Mutating a nanobody against a DUF167 protein

The target is the DUF167 domain-containing protein from Thermoflavifilum.

Target sequence: MQTTLTIHVHAPARQARYRWLDTSTLKMHVCAPREKGKANEQLIADLASHLHLNKQDIQMVSGHTSTLKRVILPLSLEEIHQRMP

Starting nanobody, numbered sequentially along the chain: QVQLAETGGGLVQPGGARTLSCAASESISRFNFMGWYRQAPGKPRELVAEIFKDGLTFYGDSLKGRFTISRDNAANTVNLQMNNLAPEDTALYYCNADLVRGLGQIQYWGQGTQVTVSS

Here is the predicted structure of the unmutated complex.
Amino acid sequence: MQTTLTIHVHAPARQARYRWLDTSTLKMHVCAPREKGKANEQLIADLASHLHLNKQDIQMVSGHTSTLKRVILPLSLEEIHQRMP
Amino acid sequence: QVQLAETGGGLVQPGGARTLSCAASESISRFNFMGWYRQAPGKPRELVAEIFKDGLTFYGDSLKGRFTISRDNAANTVNLQMNNLAPEDTALYYCNADLVRGLGQIQYWGQGTQVTVSS
Repeated sequence: MQTTLTIHVHAPARQARYRWLDTSTLKMHVCAPREKGKANEQLIADLASHLHLNKQDIQMVSGHTSTLKRVILPLSLEEIHQRMP
Repeated sequence: QVQLAETGGGLVQPGGARTLSCAASESISRFNFMGWYRQAPGKPRELVAEIFKDGLTFYGDSLKGRFTISRDNAANTVNLQMNNLAPEDTALYYCNADLVRGLGQIQYWGQGTQVTVSS
């Protein structure tokens, strides 16, 4: 089962956190700076940690240079919300 | 059961243009988003474009602005305008549609239409 999420990314942040903006749209604060893909790497790491996934299971399919990203996860939307309330 | 039918594929010269169309068996207004993916032989399937119910669009990062996705409510289709085509655009192009109710989600896929770029 796969889900694609829209993620609004704030980087750099002083504190890692997230909130849902709607059922399939997530706002995430990552502590890494934006340069040279560091924020993207940290976003993937934070998602992997929250969802108990390996980093290679998470695919950013759009928005590598944008704060607005599309990310594919190998979980149902219900499972994602269970792990990230 | 939702069915999606792609049309518009075929042989095209480098630098050429082509429009793909995806017709749905239900009103396209019911889907959270519809979009296009493509897959070349030996490569993973990749996002080409998506269009959301509210009109927001997303494109795969490798397309360099050459493709435009749009919705035609009167024809009940989602269309992909492809410009300045190159051999690396040769692929099977799939339409998909996403239906979400609460936390339930179902994605539907078409059978695909082949686009081949050669002189």

Every structure and binding outcome here is a computed prediction, and none is measured in an experiment.

1. Does the F58L variant of the nanobody lose affinity for the target? Result: Yes, it is predicted to lose affinity. In CDR2 of the starting design, F58 rests against target residues S62, L68 and R70. Leucine is also hydrophobic, but probably cannot cover this surface as a broad, flat ring does. The variant cannot be placed reliably on the target, so its new contacts are unknown, and F58 stays.

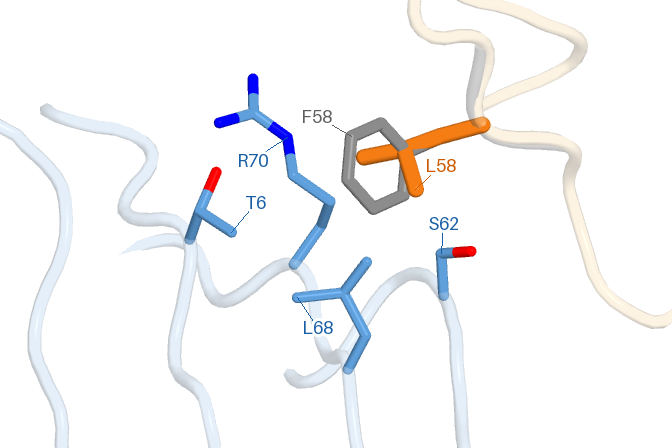
F58L overlaid on the earlier design's pose near target T6, S62, L68 and R70, with the old side chain gray, the new one orange and target residues blue. The close-ups each come from a single predicted structure, whose polar contacts are dashed; the text follows the consensus of the predictions, so the two can differ.

2. Is E50L/F58L/Y59F bad news for binding? Result: Yes, predicted binding suffers. Before these CDR2 mutations, E50 forms a salt bridge with target R70, F58 lies against that same arginine, and Y59 makes a backbone hydrogen bond to target S62. The variant has no dependable binding position. Removing both the charge and the ring beside R70 is a plausible cause, though the mutations' separate shares are unknown.

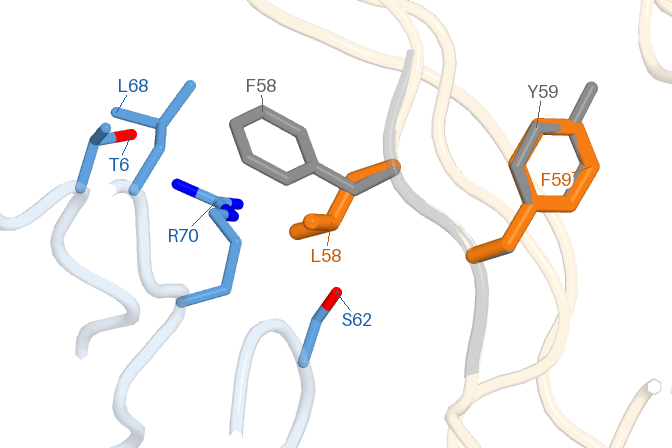
F58L and Y59F overlaid on the earlier pose, with target T6, S62, L68 and R70.

3. Is N32H likely to strengthen binding? Result: Yes, stronger binding is predicted. This CDR1 position only grazes target S24, whether it holds asparagine or histidine. Both side chains are polar and could suit a neighboring serine, so the contacts do not explain the gain. The variant becomes the best design so far, and H32 is carried forward.

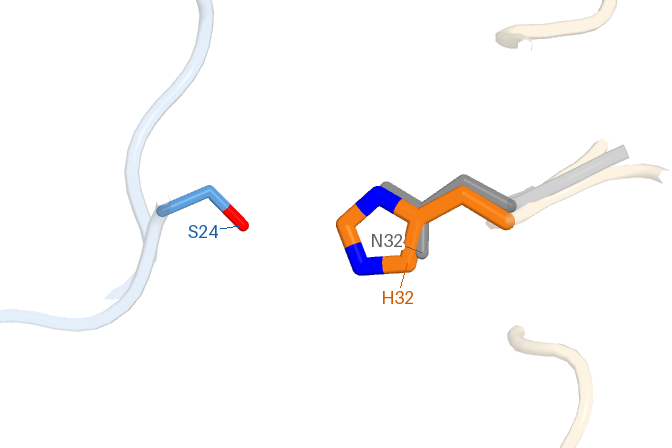
N32H beside target S24.

4. Does Y59D/L103D/Q107D show enhanced affinity over the best design so far? Result: No, predicted affinity is greatly diminished. Beforehand, Y59 bonds through its backbone to target S62, while in CDR3, L103 nestles against target T23, L77 and H81, and Q107 brushes target Q2. With the aspartates, no trustworthy complex emerges. Burying a charge in place of L103 is probably costly, but that mutation is not tested alone.

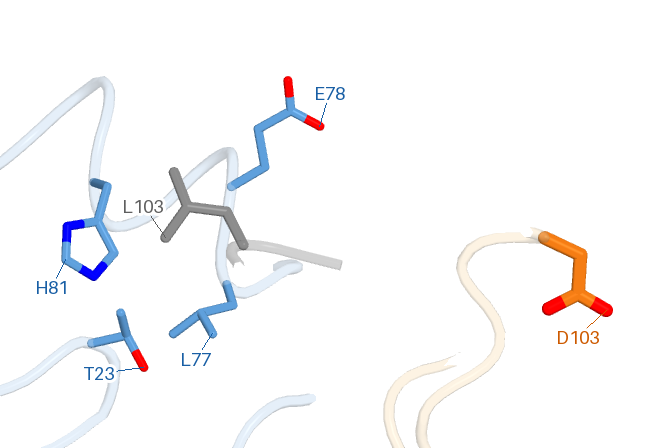
L103D overlaid on the earlier pose, with target T23, L77, E78 and H81.

5. Does the F58L variant lose affinity now that the binder carries H32? Result: Yes, and the predicted loss is large. F58 still lies across target S62, L68 and R70 in the best design so far, and with leucine the binder's placement becomes uncertain. The CDR1 mutation apparently cannot make up for the missing ring in CDR2.

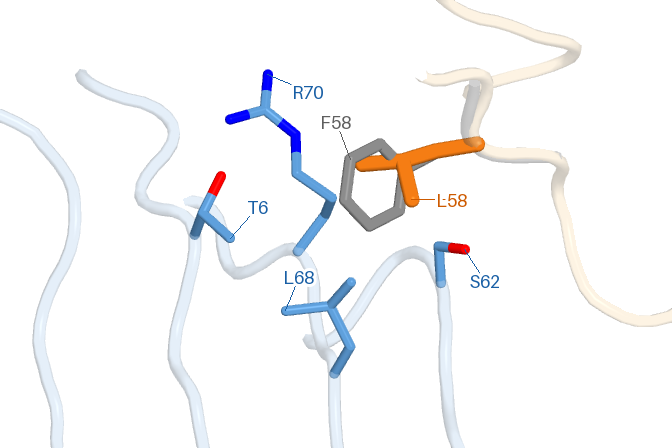
F58L superimposed on the earlier pose beside target T6, S62, L68 and R70.

6. Does L56E spell trouble for binding? Result: Yes, modelled binding suffers badly. L56, in CDR2, leans on target L68, a pairing of leucines that shields nonpolar surface from water. Glutamate brings a charge that the target's leucine cannot balance. That mismatch is a likely cause, although the variant gives no reliable structure in which to check it.

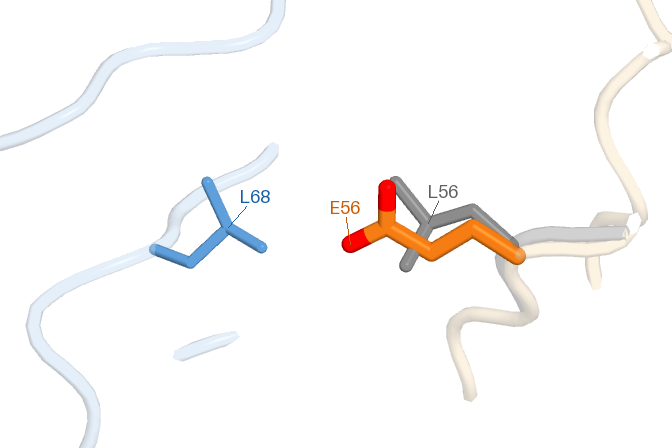
L56E overlaid on the earlier pose, with target L68.

7. Should we expect T57L/G104T/Q107L to strengthen binding? Result: Yes, binding is predicted to improve. Binder positions 57 in CDR2 and 104 in CDR3 make no consistent contact with the target before or after, and Q107L gives up a faint touch on target Q2. The contacts therefore leave the gain unexplained, and no single mutation can take the credit. All three are carried forward in the best design so far.

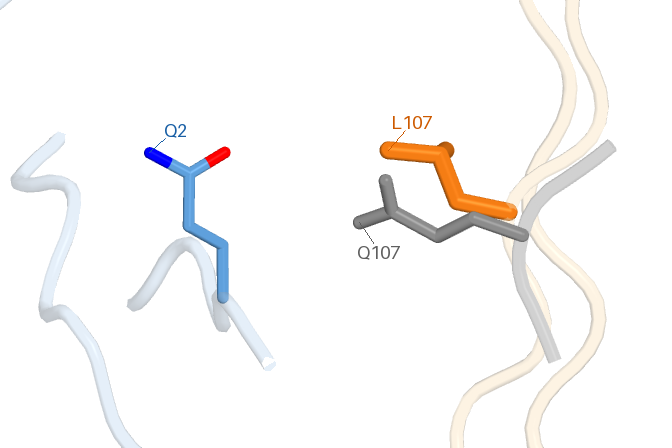
Q107L shown with target Q2.

8. With those mutations in place, does F58L enhance affinity? Result: No, computed affinity falls steeply. The binder's phenylalanine again covers target S62, L68 and R70, and the leucine variant finds no convincing fit. Having a hydrophobic leucine next door at binder position 57 does not seem to make the ring dispensable.

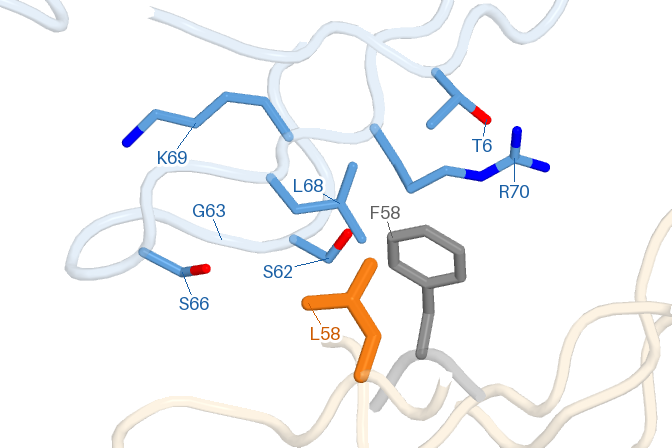
F58L among target T6, S62, G63, S66, L68, K69 and R70.

9. Does the F33Y variant lose affinity for the target? Result: No, it gains predicted affinity. F33, in CDR1, just reaches target R70, and tyrosine keeps that light contact while also brushing target T4. The added hydroxyl may suit these polar neighbors better than a bare ring edge, though such faint contacts are thin evidence. Y33 joins the best design so far.

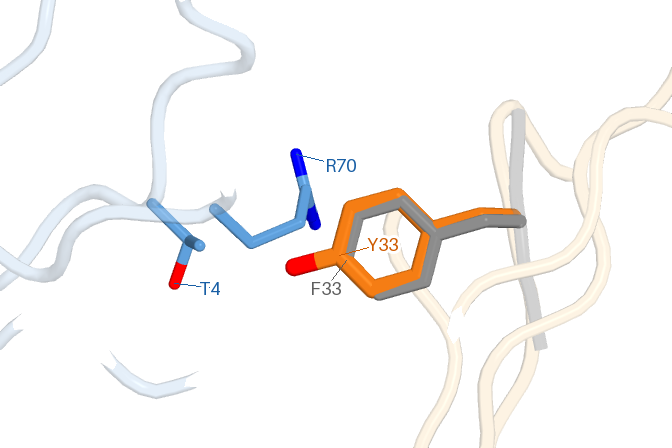
F33Y beside target T4 and R70.

10. Is D54S bad news for binding? Result: No, the news is neutral, with predicted binding about the same. Neither aspartate nor serine at this CDR2 position has a lasting contact with the target, which may be why the exchange is tolerated. Elsewhere, binder Y33 gains a hydrogen bond to target R70, but an extra bond need not mean a better design overall. D54 is retained.

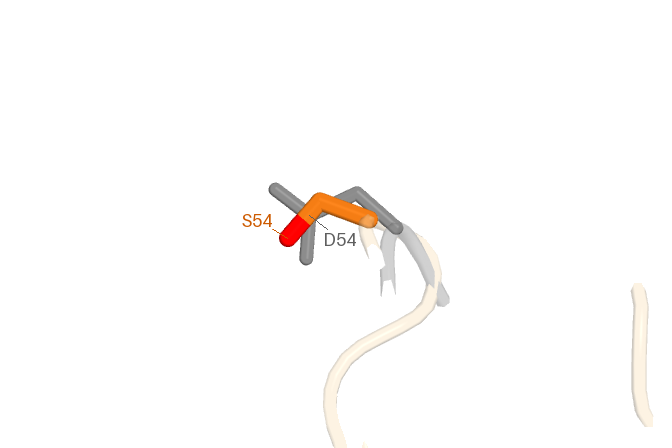
D54S, with no target residue near enough to be drawn.

11. Is Y59N likely to tighten binding? Result: No, it is predicted to weaken it. The backbone hydrogen bond from this CDR2 position to target S62 is present with either side chain, so the contacts do not account for the loss. Perhaps the tyrosine ring helps hold this stretch of the nanobody in shape. Y59 stays.

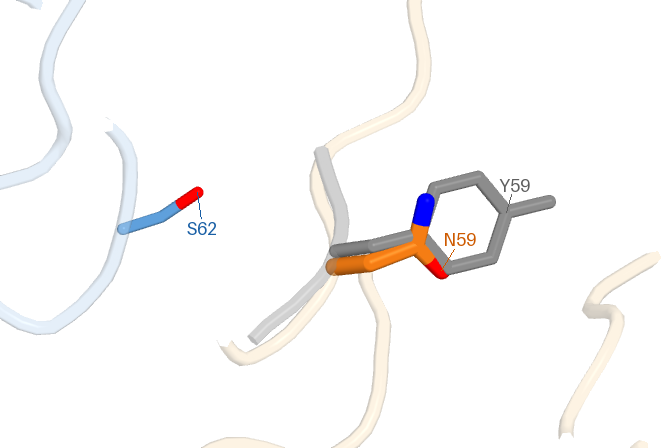
Y59N beside target S62.

12. Does F58L show enhanced affinity in the design that carries Y33? Result: No, predicted affinity is much diminished. Here F58 sits against target T6 as well as S62, L68 and R70, while the leucine variant has no well-defined position on the target. Leucine has fared worse in each background, which suggests that this patch needs the size and shape of the ring as well as its hydrophobicity.

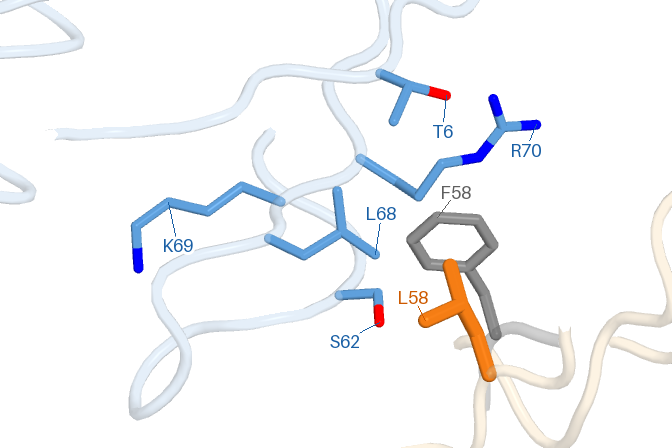
F58L among target T6, S62, L68, K69 and R70.

13. Does L56E cost the best design so far any affinity? Result: Yes, a great deal of predicted affinity is lost. This time the variant can be placed on the target: where leucine fits closely against target L68, glutamate only skims it. This supports the inference that a charged, water-seeking side chain makes a poor partner for that nonpolar spot.

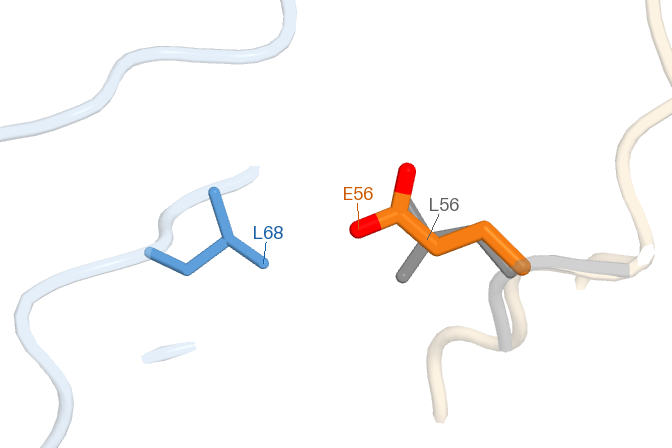
L56E beside target L68.

14. Is Y33P harmful to binding? Result: Yes, computed binding suffers severely. Proline keeps a slight contact with target R70 but loses tyrosine's touch on target T4, and over in CDR3, binder L103 no longer rests on target L77. Proline restricts the backbone and lacks an amide hydrogen, so it may distort CDR1 and shift how the neighboring loop meets the target. Y33 is kept.

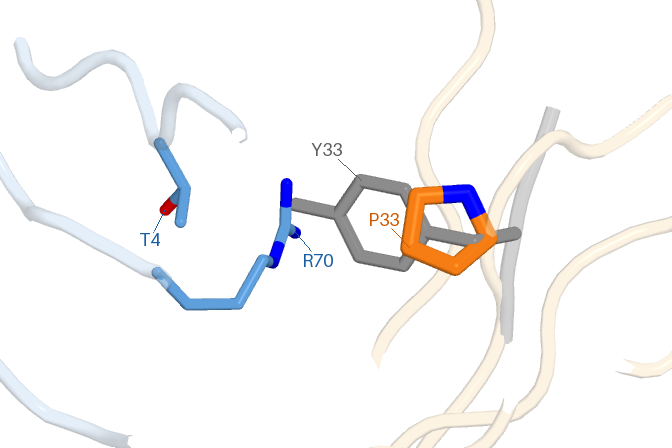
Y33P beside target T4 and R70.

15. Is L56F likely to strengthen binding? Result: No, it is predicted to weaken it sharply. Leucine fits against target L68, whereas phenylalanine leaves the arrangement of the complex uncertain. Hydrophobicity alone is evidently not enough, and the larger, stiffer ring may crowd the site. Taken with L56E, this suggests that the position needs both a nonpolar side chain and roughly leucine's shape.

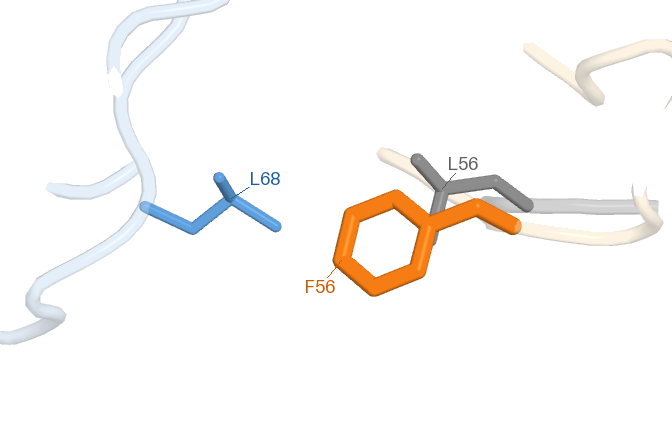
L56F overlaid on the earlier pose, with target L68.

16. Does L103Y show enhanced affinity over the best design so far? Result: No, modelled affinity is diminished. L103, in CDR3, tucks against target T23 and the helix residues L77, E78 and H81. Tyrosine keeps the other contacts but loses target L77, the most hydrophobic member of the patch. A compact, branched side chain probably reaches that leucine better than a long ring with a polar tip, and L103 stays.

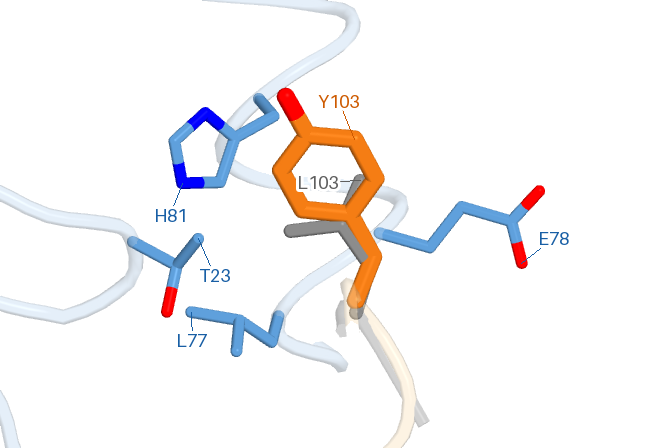
L103Y among target T23, L77, E78 and H81.

17. Does the R30I/L56E/F58L variant lose affinity for the target? Result: Yes, predicted affinity drops a long way. R30, in CDR1, has no regular partner on the target, but L56 meets target L68, and F58 spans target T6, S62, L68 and R70. The variant yields no credible binding arrangement. L56E and F58L are each damaging alone and could explain the loss, so the effect of R30I remains unknown.

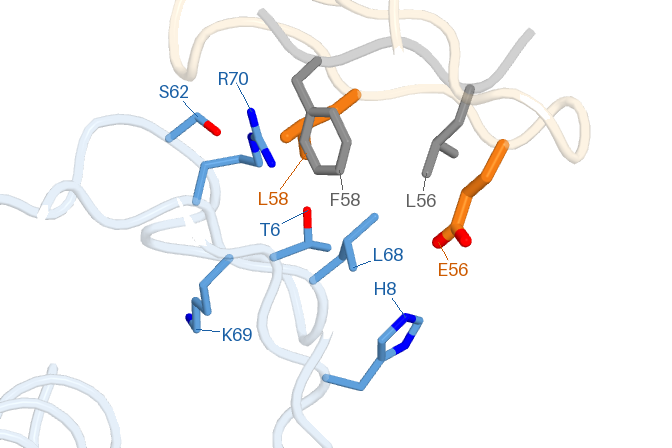
F58L and L56E with target T6, H8, S62, L68, K69 and R70.

The best design overall is the one from variant 9, carrying N32H/F33Y/T57L/G104T/Q107L. It is predicted to bind far better than the starting nanobody, and its interface is modelled with confidence.

Final sequence: QVQLAETGGGLVQPGGARTLSCAASESISRFHYMGWYRQAPGKPRELVAEIFKDGLLFYGDSLKGRFTISRDNAANTVNLQMNNLAPEDTALYYCNADLVRGLTQILYWGQGTQVTVSS

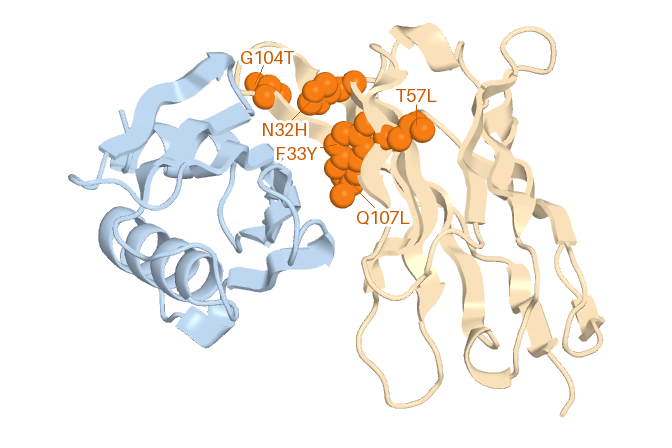
The whole final complex, with the target pale blue, the binder pale orange and the side chains that differ from the start as orange spheres.

So what does this target want from a binder? The predictions favor nonpolar side chains of particular shapes: phenylalanine at binder position 58 across the target's strand residues T6, S62, L68 and R70, leucine at 56 against target L68, and leucine at 103 against target T23, L77, E78 and H81. They also prefer tyrosine to asparagine at binder position 59, although its bond to target S62 comes from the backbone.

Around these positions, the modelled interface meets target R70 with the negative charge of binder E50 and the ring of binder F52. In the framework, L47 rests on target V61, while D61 lies against target S62 and H64 and hydrogen bonds to the H64 side chain and the backbone of G63 and H64. Binder Q105 hydrogen bonds to target T3. None of these binder residues is mutated alone, so the case for keeping them rests on their contacts.

The predicted gains come from the rim of the interface and beyond it: histidine at binder position 32, tyrosine at 33, and T57L/G104T/Q107L as a group. The predictions favor keeping these and avoiding leucine at 58, glutamate or phenylalanine at 56, tyrosine at 103, proline at 33, and the combined aspartates at 59, 103 and 107.